# Editing a minibinder for a DUF3156 family protein

The target is a DUF3156 family protein from Micromonosporaceae, or possibly one domain of it.

Target sequence: MLGVIDTEAAASAAVQGWLDSLAGAEGFRVKAVADGGPVWRAVAGRPGTHLGEFCARVDKTTGVVQAGFVPQVGPSARDGYVLMMRSVVVPELRRLGFSGSGRRFTMRAGKHAGTIAFQQSRGNTWMGVKFTADVSVAGSGGTARLGSISHHGGDHWWAVWAGFPTGDVAADLITAIRDHAVPAIKGGRGPGA

Starting minibinder: RLEEILSAVEKKYDEVEVGSDDNYATIIGRGRNDEGRETYVIVTFSLDPDDDDKEIPIFVKKQ

Predicted starting complex, target first:
């Protein structure tokens, strides 16, 4: 019997160890962990896709891991994405000088202008939304993935999961935009390499 | 469509949990195979009758 599981790191390790004990789960990773009261909630799946993703829970007292949803499963991943965008990301984009609505936002900085267009993955499910953004600068060549011009240094998709907190995802997305996309637009530098 | 797939999973697995929205569902089935090993199925599928995309990984506890 496992002891008290009292940190996210311990919960992540417990779920990954459990995944490693399952034939057929090769390549499955813990993707997210969140406090669920008497349990930790976790998302498991293969990198790069939401297909086959599922929720696991870890009893904080016993350490028992089980595939299953936490009671009172919250809004869908899509609803969580929309709330995050409306409540956190879009307000910050407007503070940074972007205007627009929906998935496309444009900023002008002197003679330069640029656009950020968000894109959701075709493979999204109720459980998980994977999304990214394209960045373009007016009068410069092409469009590039935000991840490629950011601190991620390559194609990057952010993810939101049903009922999971979005604060860290929003902060990382905003960092990519504020610290990399905005300077590229203000400098008139095309986002592509 | 959900009821049909849910019924099929319930016939083979002892415990079943469902999560869904208007567009997609995930069904988690938990049970044991003929050797007594813990077995799980995860079914993710579109609720749009015109969309046949789904994923059904099956896991068996190593022992």
């Amino acid at each position: 019997m496992l002891g008290v599981i009292d940190t996210e790191a311990a919960a992540s390790a417990a779920v990954q160890g459990w995944l490693d004990s399952l034939a057929g789960a090769e390549g499955f990773r813990v993707k997210a962990v969140a406090d669920g009261g008497p349990v930790w909630r976790a998302v498991a799946g293969r990198p790069g896709t939401h297909l086959g993703e599922f929720c696991a829970r870890v009893d904080k007292t016993t350490g028992v891991v089980q595939a299953g949803f936490v009671p009172q499963v919250g809004p869908s991943a899509r609803d969580g994405y929309v709330l995050m965008m409306r409540s956190v990301v879009v307000p910050e984009l407007r503070r940074l000088g972007f205007s627009g609505s929906g998935r496309r936002f444009t900023m002008r900085a002197g003679k330069h202008a640029g656009t950020i267009a968000f894109q959701q993955s075709r493979g999204n499910t109720w459980m998980g939304v994977k999304f990214t953004a394209d960045v373009s600068v007016a009068g410069s060549g092409g469009t590039a993935r935000l991840g490629s011009i950011s601190h991620h240094g390559g194609d990057h998709w952010w993810a939101v999961w049903a009922g999971f907190p979005t604060g860290d995802v929003a902060a990382d997305l905003i960092t990519a935009i504020r610290d990399h996309a905005v300077p590229a637009i203000k400098g008139g530098r095309g986002p592509g390499a | 469509r959900l009821e049909e797939i849910l019924s099929a999973v319930e016939k083979k697995y002892d415990e079943v949990e469902v999560g869904s929205d208007d567009n997609y569902a995930t069904i988690i089935g938990r049970g044991r195979n003929d050797e007594g090993r813990e077995t799980y199925v995860i079914v993710t599928f579109s609720l749009d009758p015109d969309d046949d995309d789904k994923e059904i990984p099956i896991f068996v506890k190593k022992q």

The site on the target includes a helix carrying Trp18 and Ser21, the following loop through Phe28, strand residues Phe54 and Ala67, and loops bearing Arg46, Phe69 and Trp126. The binder faces it with four strands.

All structures here are computed models, and all binding outcomes are predictions drawn from them, not measurements.

## Candidate 1

Q: The binder edits are glutamate 15 to leucine, glutamate 17 to valine, aspartate 21 to histidine and alanine 25 to isoleucine. Glu17, on the first strand, forms a salt bridge with target Arg57, and loop residue Asp21 rests against target Ser76 and Trp126. The other two make only glancing contact. Is affinity expected to increase?

A: No; a large decrease is expected. The model finds no reliable placement for the binder. Losing Glu17's polar contacts may contribute.

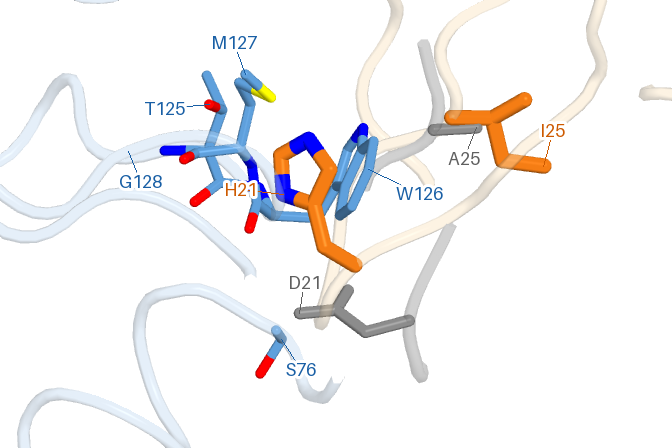
Aspartate 21 to histidine and alanine 25 to isoleucine, overlaid on the earlier pose, with old side chains gray, new ones orange and target residues, including Ser76 and Trp126, blue. In every panel, a dashed line is a polar contact in that particular model; a bond that most other predictions lack is treated as absent in the text.

## Candidate 2

Q: This candidate changes alanine 25 to glycine, isoleucine 28 to methionine and valine 60 to alanine. On the second strand, Ala25 grazes target Trp126 and Ile28 covers target Ala67 through Phe69. Val60 pairs backbones with target Ala23. Is this a weaker or stronger partner?

A: Much weaker, the prediction suggests. No dependable pose emerges. All three replacements favor strands less than the originals, which might loosen the binder's sheet.

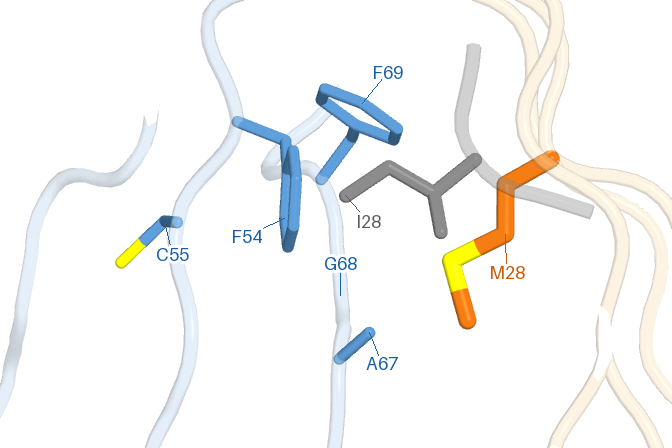
Isoleucine 28 to methionine, near target Phe54, Ala67 and Phe69.

## Candidate 3

Q: Take isoleucine 28 to valine, arginine 30 to histidine and phenylalanine 59 to tryptophan. Ile28 lies against target Phe69, Arg30 hydrogen-bonds to target Ala67's backbone, and fourth-strand Phe59 sits among target Leu22, Gly24, Ala25, Phe28 and Phe54. What's the predicted effect on binding?

A: Negative, strongly so. The binder's position is uncertain, so contacts offer no explanation, though tryptophan may be too bulky here.

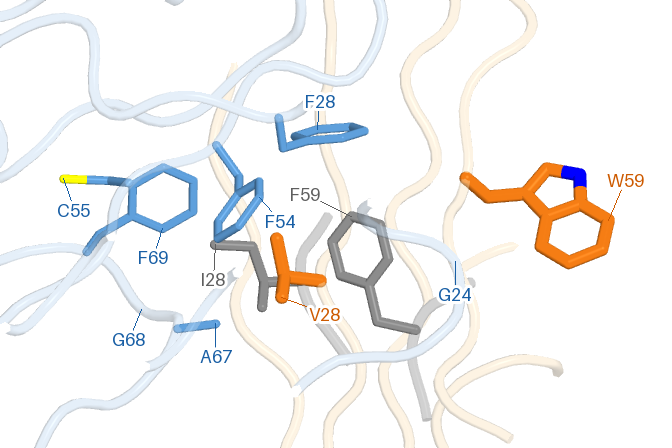
Phenylalanine 59 to tryptophan and isoleucine 28 to valine, overlaid on the earlier pose near target Phe28, Phe54 and Phe69.

## Candidate 4

Q: The edits are aspartate 21 to asparagine, proline 57 to tyrosine and isoleucine 58 to leucine. Asp21 touches target Ser76 and Trp126, Pro57 meets target Phe28 and Gly52, and Ile58 skims target Ala23 and Gly24. How does affinity change?

A: It probably rises, according to the model, and this becomes the running best. Asn21 keeps the Trp126 contact, while Tyr57 keeps both of proline's partners. Tyrosine may help by offering an aromatic face to target Phe28 and suiting a strand better than proline.

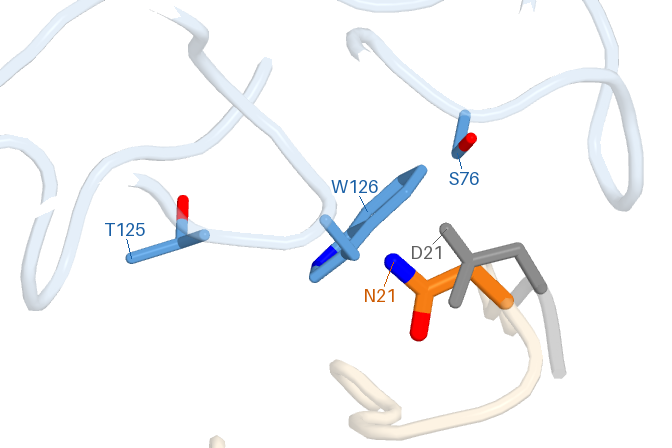
Aspartate 21 to asparagine, beside target Ser76, Thr125 and Trp126.

## Candidate 5

Q: Binder Gly19 only brushes target Trp126 and its surroundings, while Phe59 occupies the hydrophobic patch around target Phe28. Is binding better with glycine 19 to alanine and phenylalanine 59 to methionine?

A: Yes, it is predicted to be better, and both edits carry forward. Ala19 sets its methyl group against Trp126, and Met59 meets target Leu22, Ala25, Phe28 and Phe54. Binder Arg30 also no longer sits near the like-charged target Arg57. Added packing, a more flexible fit or reduced repulsion could each contribute.

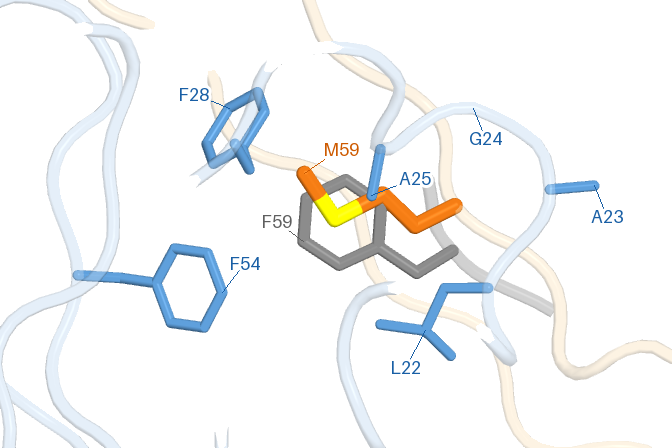
Phenylalanine 59 to methionine, among target Leu22, Ala25, Phe28 and Phe54.

## Candidate 6

Q: Binder Glu17 leans on target Phe69, and binder Glu55 on target Leu51. With glutamate 17 to valine and glutamate 55 to isoleucine, which word fits the predicted binding: stronger or weaker?

A: Weaker, by a lot. The model cannot settle on a pose. Although both glutamates touch hydrophobic residues, their length or polarity may matter.

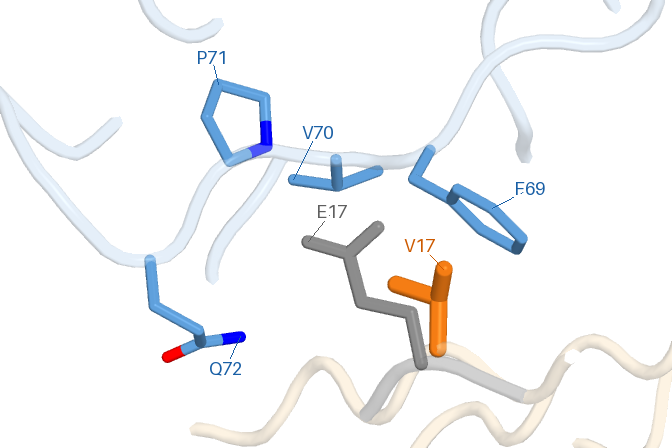
Glutamate 17 to valine, overlaid on the earlier pose near target Phe69, Val70 and Gln72.

## Candidate 7

Q: This candidate combines glutamate 17 to serine, asparagine 21 to aspartate, methionine 59 to phenylalanine and valine 60 to threonine. On the target, the old residues respectively meet Phe69, the Asn124 to Trp126 loop, the Phe28 patch and Ala23's backbone. Should affinity increase?

A: No; a decrease is expected. Ser17 hydrogen-bonds to target Phe69's backbone, and the others keep similar neighbors. Binder Arg30 loses its bond to target Ala67, but the contacts reveal no clear cause.

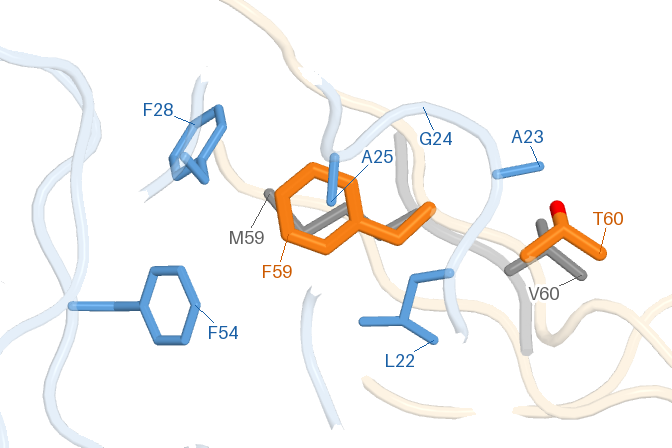
Methionine 59 to phenylalanine and valine 60 to threonine, near target Ala23, Phe28 and Phe54.

## Candidate 8

Q: Binder Ile42, on the third strand, touches target Gly52 and Phe54, while Leu58 hardly reaches the target. Do isoleucine 42 to valine and leucine 58 to tyrosine make a weaker or stronger partner?

A: Far weaker, it appears from the model. Val42 contacts target Trp18, Phe54 and Ala67 but leaves Gly52, and Tyr58 gains nothing. The shorter valine may fill this space less well.

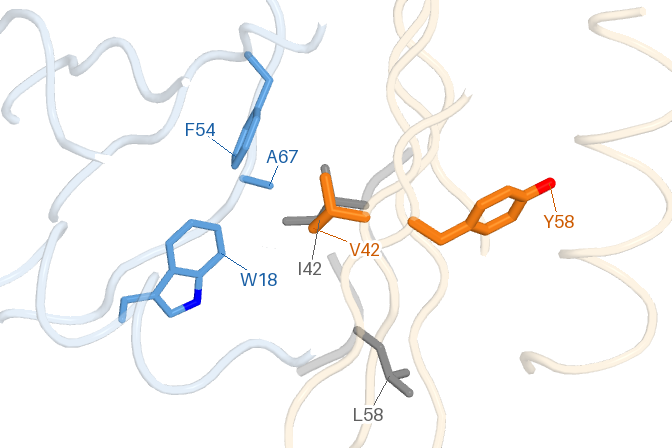
Isoleucine 42 to valine and leucine 58 to tyrosine, with the old binder overlaid on the new pose and target Trp18, Phe54 and Ala67 drawn.

## Candidate 9

Q: Consider valine 16 to leucine, alanine 19 to tryptophan, leucine 58 to tyrosine and valine 60 to phenylalanine. Ala19 touches target Trp126 and Val60 bonds to target Ala23's backbone, while the others make little or no contact. What's the predicted effect?

A: Negative, and the drop is large. Trp19 spreads across target Phe69, Gln72 and Trp126, and Tyr58 reaches target Phe28 and Arg46. Phe60 enters the patch binder Met59 had occupied and loses the backbone bond, suggesting a displaced fourth strand.

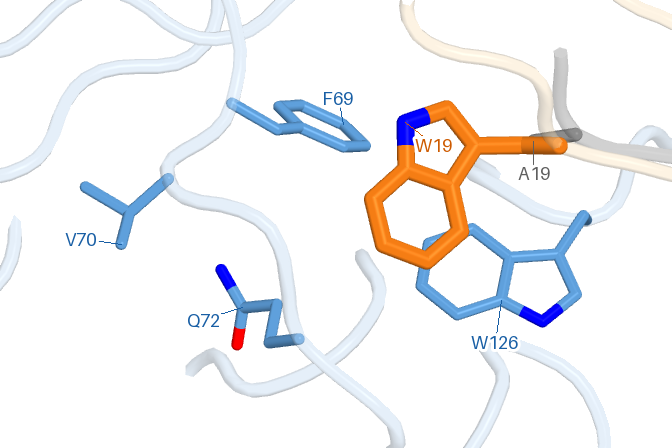
Alanine 19 to tryptophan, beside target Phe69, Gln72 and Trp126.

## Candidate 10

Q: The edits are arginine 1 to lysine, glutamate 15 to arginine, lysine 54 to methionine and isoleucine 56 to valine. These sit at the binder's N terminus and on its first and fourth strands, none in steady contact with the target. How does predicted affinity change?

A: It probably rises, making this the running best. Only Arg15 gains a direct contact, with target Phe69. Elsewhere, target Arg46 gains a salt bridge from binder Glu55 and a hydrogen bond from binder Tyr57. The edits at 54 and 56 may help position these neighbors.

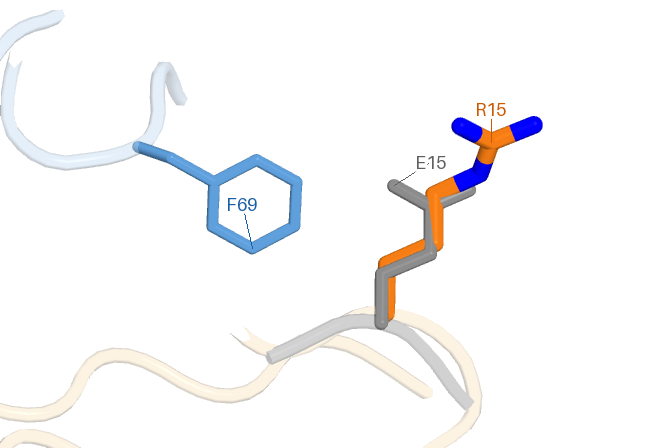
Glutamate 15 to arginine, beside target Phe69.

## Candidate 11

Q: Binder Glu55 and Tyr57 hold target Arg46, Leu58 is peripheral, and Lys62 runs along target Asp20 through Ala23. Is binding better with glutamate 55 to tyrosine, tyrosine 57 to glutamine, leucine 58 to valine and lysine 62 to glutamate?

A: No, it is computed to be much worse. Tyr55 and Gln57 both hydrogen-bond to Arg46, but the salt bridge is gone. Glu62 loses the bond to target Asp20's backbone and some packing. Poorer charge matching is a plausible cause.

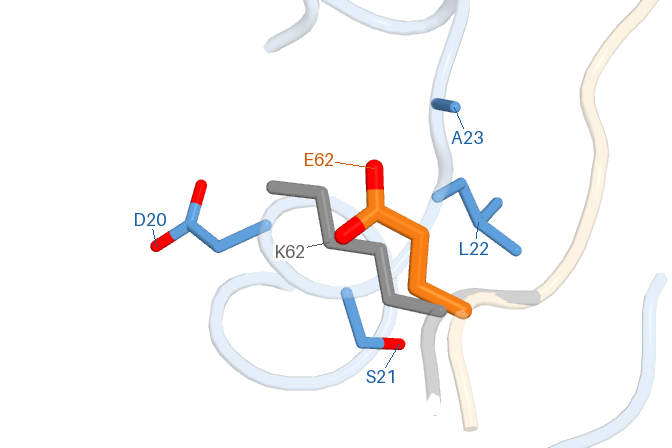
Lysine 62 to glutamate, along target Asp20 through Ala23.

## Candidate 12

Q: Here we have arginine 15 to phenylalanine, tyrosine 40 to phenylalanine, threonine 44 to tryptophan and methionine 59 to histidine. Arg15 touches target Phe69, and Met59 the target's Phe28 patch. On the third strand, Tyr40 meets target Trp18, Leu22 and Ala67, and Thr44 target Leu51 and Gly52. Is modelled binding stronger or weaker?

A: Much weaker, and the pose shifts. Phe40 adds target Phe54, but Phe15 and Trp44 have no steady partners, and His59 keeps only target Ala25. Bulk at 44 or polarity at 59 may unseat the binder.

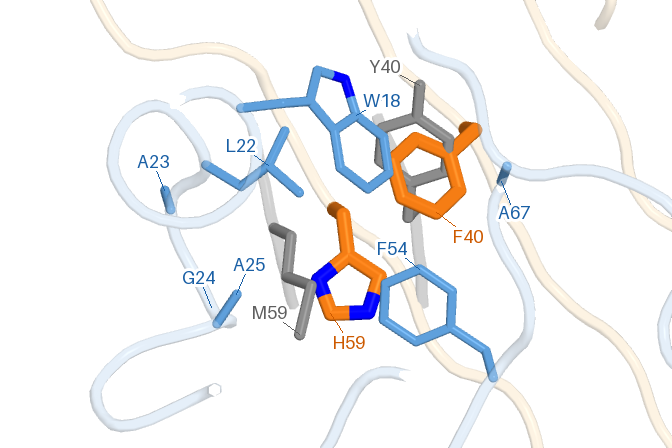
Methionine 59 to histidine and tyrosine 40 to phenylalanine, near target Trp18, Leu22, Ala25 and Phe54.

## Candidate 13

Q: The edits are alanine 8 to leucine, serine 20 to glutamate, leucine 58 to phenylalanine and methionine 59 to leucine. Ala8 lies in the binder's helix, off the interface, and only Met59 makes firm contact, with target Leu22, Ala25 and Phe28. Is affinity expected to increase?

A: No; a steep decrease is expected. Leu59 picks up target Gly24 but misses Phe28, and the others add nothing. Branched leucine may lack methionine's reach.

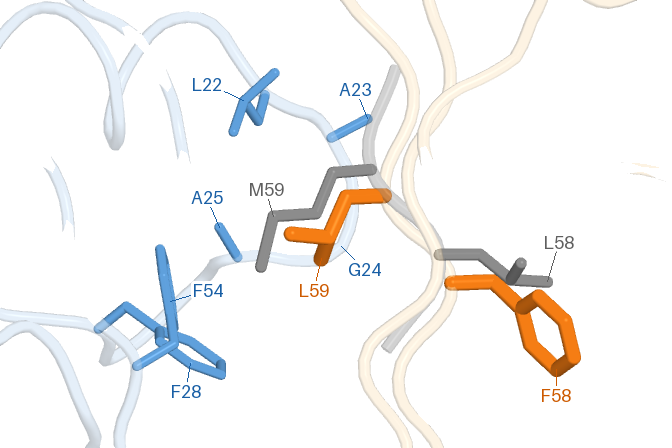
Methionine 59 to leucine and leucine 58 to phenylalanine, near target Leu22, Gly24 and Phe28.

## Candidate 14

Q: Binder Ala19 touches target Val70 and Trp126, Met59 sits on the target's Phe28 patch, and Ser20 and Leu58 are marginal. Do alanine 19 to glycine, serine 20 to lysine, leucine 58 to proline and methionine 59 to phenylalanine give a weaker or stronger partner?

A: Weaker, the model suggests. Phe59 adds target Gly24 and Phe54, but Gly19 gives up alanine's packing. That loss, or proline straining the strand, may contribute.

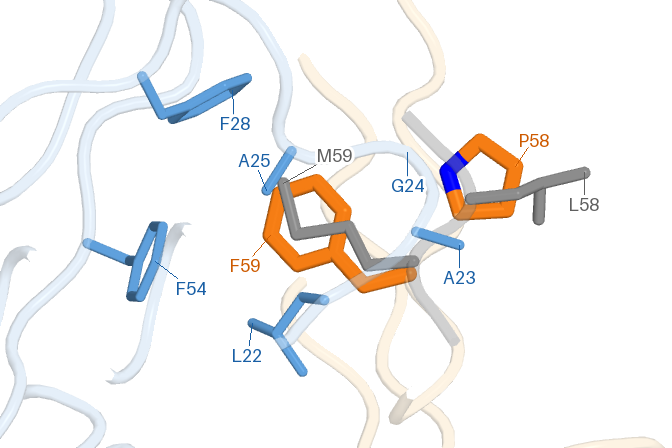
Methionine 59 to phenylalanine and leucine 58 to proline, near target Gly24, Phe28 and Phe54.

## Candidate 15

Q: Binder Thr44 rests on target Leu51 and Gly52, and Lys62 lines target Asp20 through Ala23. What's the predicted effect of threonine 44 to phenylalanine and lysine 62 to asparagine?

A: Sharply negative. Phe44 meets target Leu51 and Thr125, Asn62 holds only target Ser21, and binder Ala19 leaves target Trp126. Asparagine seems too short to replace lysine, and the ring may crowd the interface.

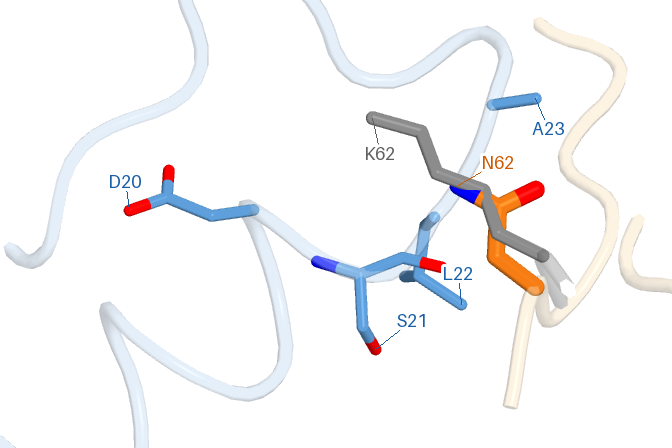
Lysine 62 to asparagine, along target Asp20 through Ala23.

## Candidate 16

Q: Binder Glu17 bonds to target Val70's backbone, Ile28 touches target Phe54 and Phe69, and Tyr40 covers target Trp18, Leu22 and Ala67. How do glutamate 17 to valine, isoleucine 28 to glutamate and tyrosine 40 to lysine change affinity?

A: They are predicted to lower it greatly. Glu28 takes over the Val70 bond but leaves Phe54, Lys40 abandons Trp18 and Leu22, and both bonds to target Arg46 disappear. Placing two charges against a hydrophobic surface is probably costly.

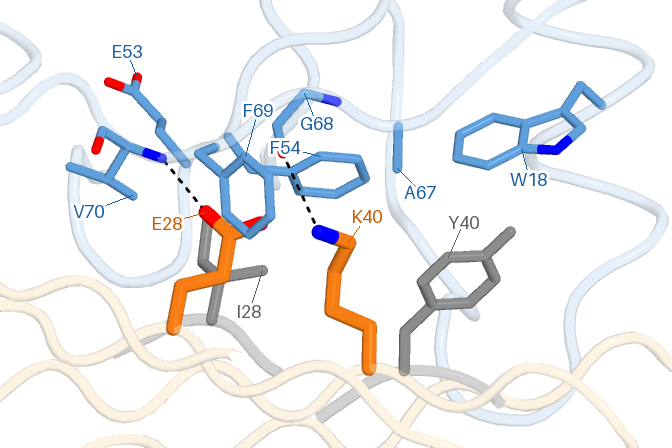
Isoleucine 28 to glutamate and tyrosine 40 to lysine, near target Trp18, Phe54, Phe69 and Val70.

## Candidate 17

Q: This candidate has asparagine 21 to serine, glutamate 55 to aspartate, leucine 58 to isoleucine and methionine 59 to phenylalanine. Asn21 bonds to target Asn124's backbone, Glu55 meets target Arg46 and Leu51, and Met59, beside peripheral Leu58, touches target Phe28. Does it bind better?

A: No, worse in the prediction. Ser21 loses the Asn124 bond, and Asp55 keeps the salt bridge but misses Leu51. Phe59's broader contact apparently does not compensate.

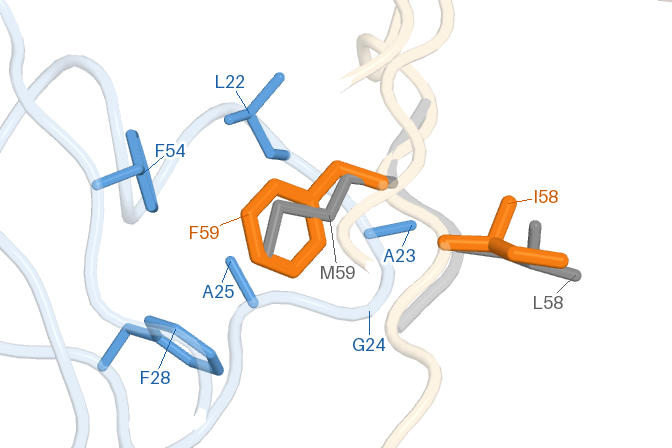
Methionine 59 to phenylalanine and leucine 58 to isoleucine, near target Leu22, Phe28 and Phe54.

## Candidate 18

Q: Binder Met59 touches target Leu22, Ala25 and Phe28, and Val60 pairs with target Ala23. With methionine 59 to leucine and valine 60 to threonine, is predicted binding stronger or weaker?

A: Weaker. Thr60 preserves the backbone bond, while Leu59 gains target Gly24 and Phe54 but again misses Phe28. Its shape may fit less well, though threonine could share the blame.

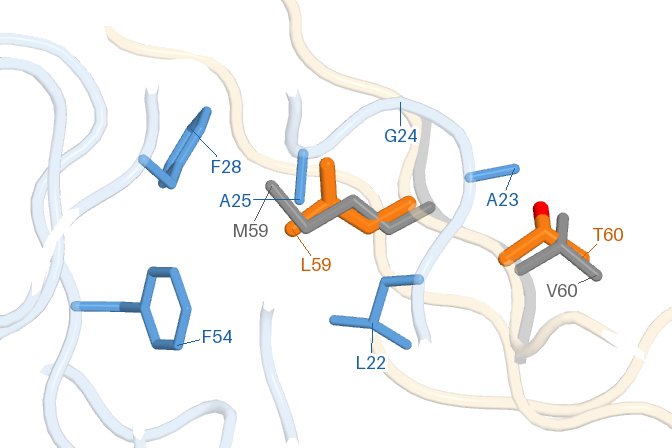
Methionine 59 to leucine and valine 60 to threonine, near target Ala23, Phe28 and Phe54.

## The overall best

Candidate 10, which also carries the edits of candidates 4 and 5, is predicted to bind far better than the start, and its interface is modelled with confidence.

Final sequence: KLEEILSAVEKKYDRVEVASNDNYATIIGRGRNDEGRETYVIVTFSLDPDDDDMEVYLMVKKQ

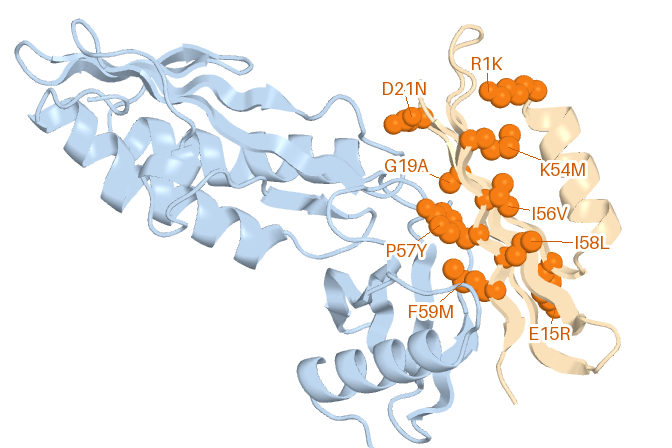
The final complex, with the target pale blue, the binder pale orange and side chains that differ from the start as orange spheres.

## What this target wants

Every candidate combines edits, so preferences at single positions are inferences.

Along the binder's fourth strand, the predictions favor Glu55 and Tyr57 engaging target Arg46, and a flexible hydrophobic Met59 against target Leu22, Ala25 and Phe28. Binder Val60 and the long Lys62 pair backbones with target Ala23 and Ser21.

In the center, they favor hydrophobic or aromatic binder residues, Ile28, Tyr40 and Ile42, over target Trp18, Phe54 and Phe69, with a compact Thr44 alongside. On the far side, the binder's long polar Arg15 and Glu17 meet target Phe69, small Ala19 meets target Trp126, and Asn21 bonds to target Asn124's backbone.

The predictions disfavor designs with charges at binder positions 28 and 40, valine at 17, large rings at 19, 44 or 60, or shorter residues at 62. They also discourage replacing Met59, even with a phenylalanine that touches more of the target.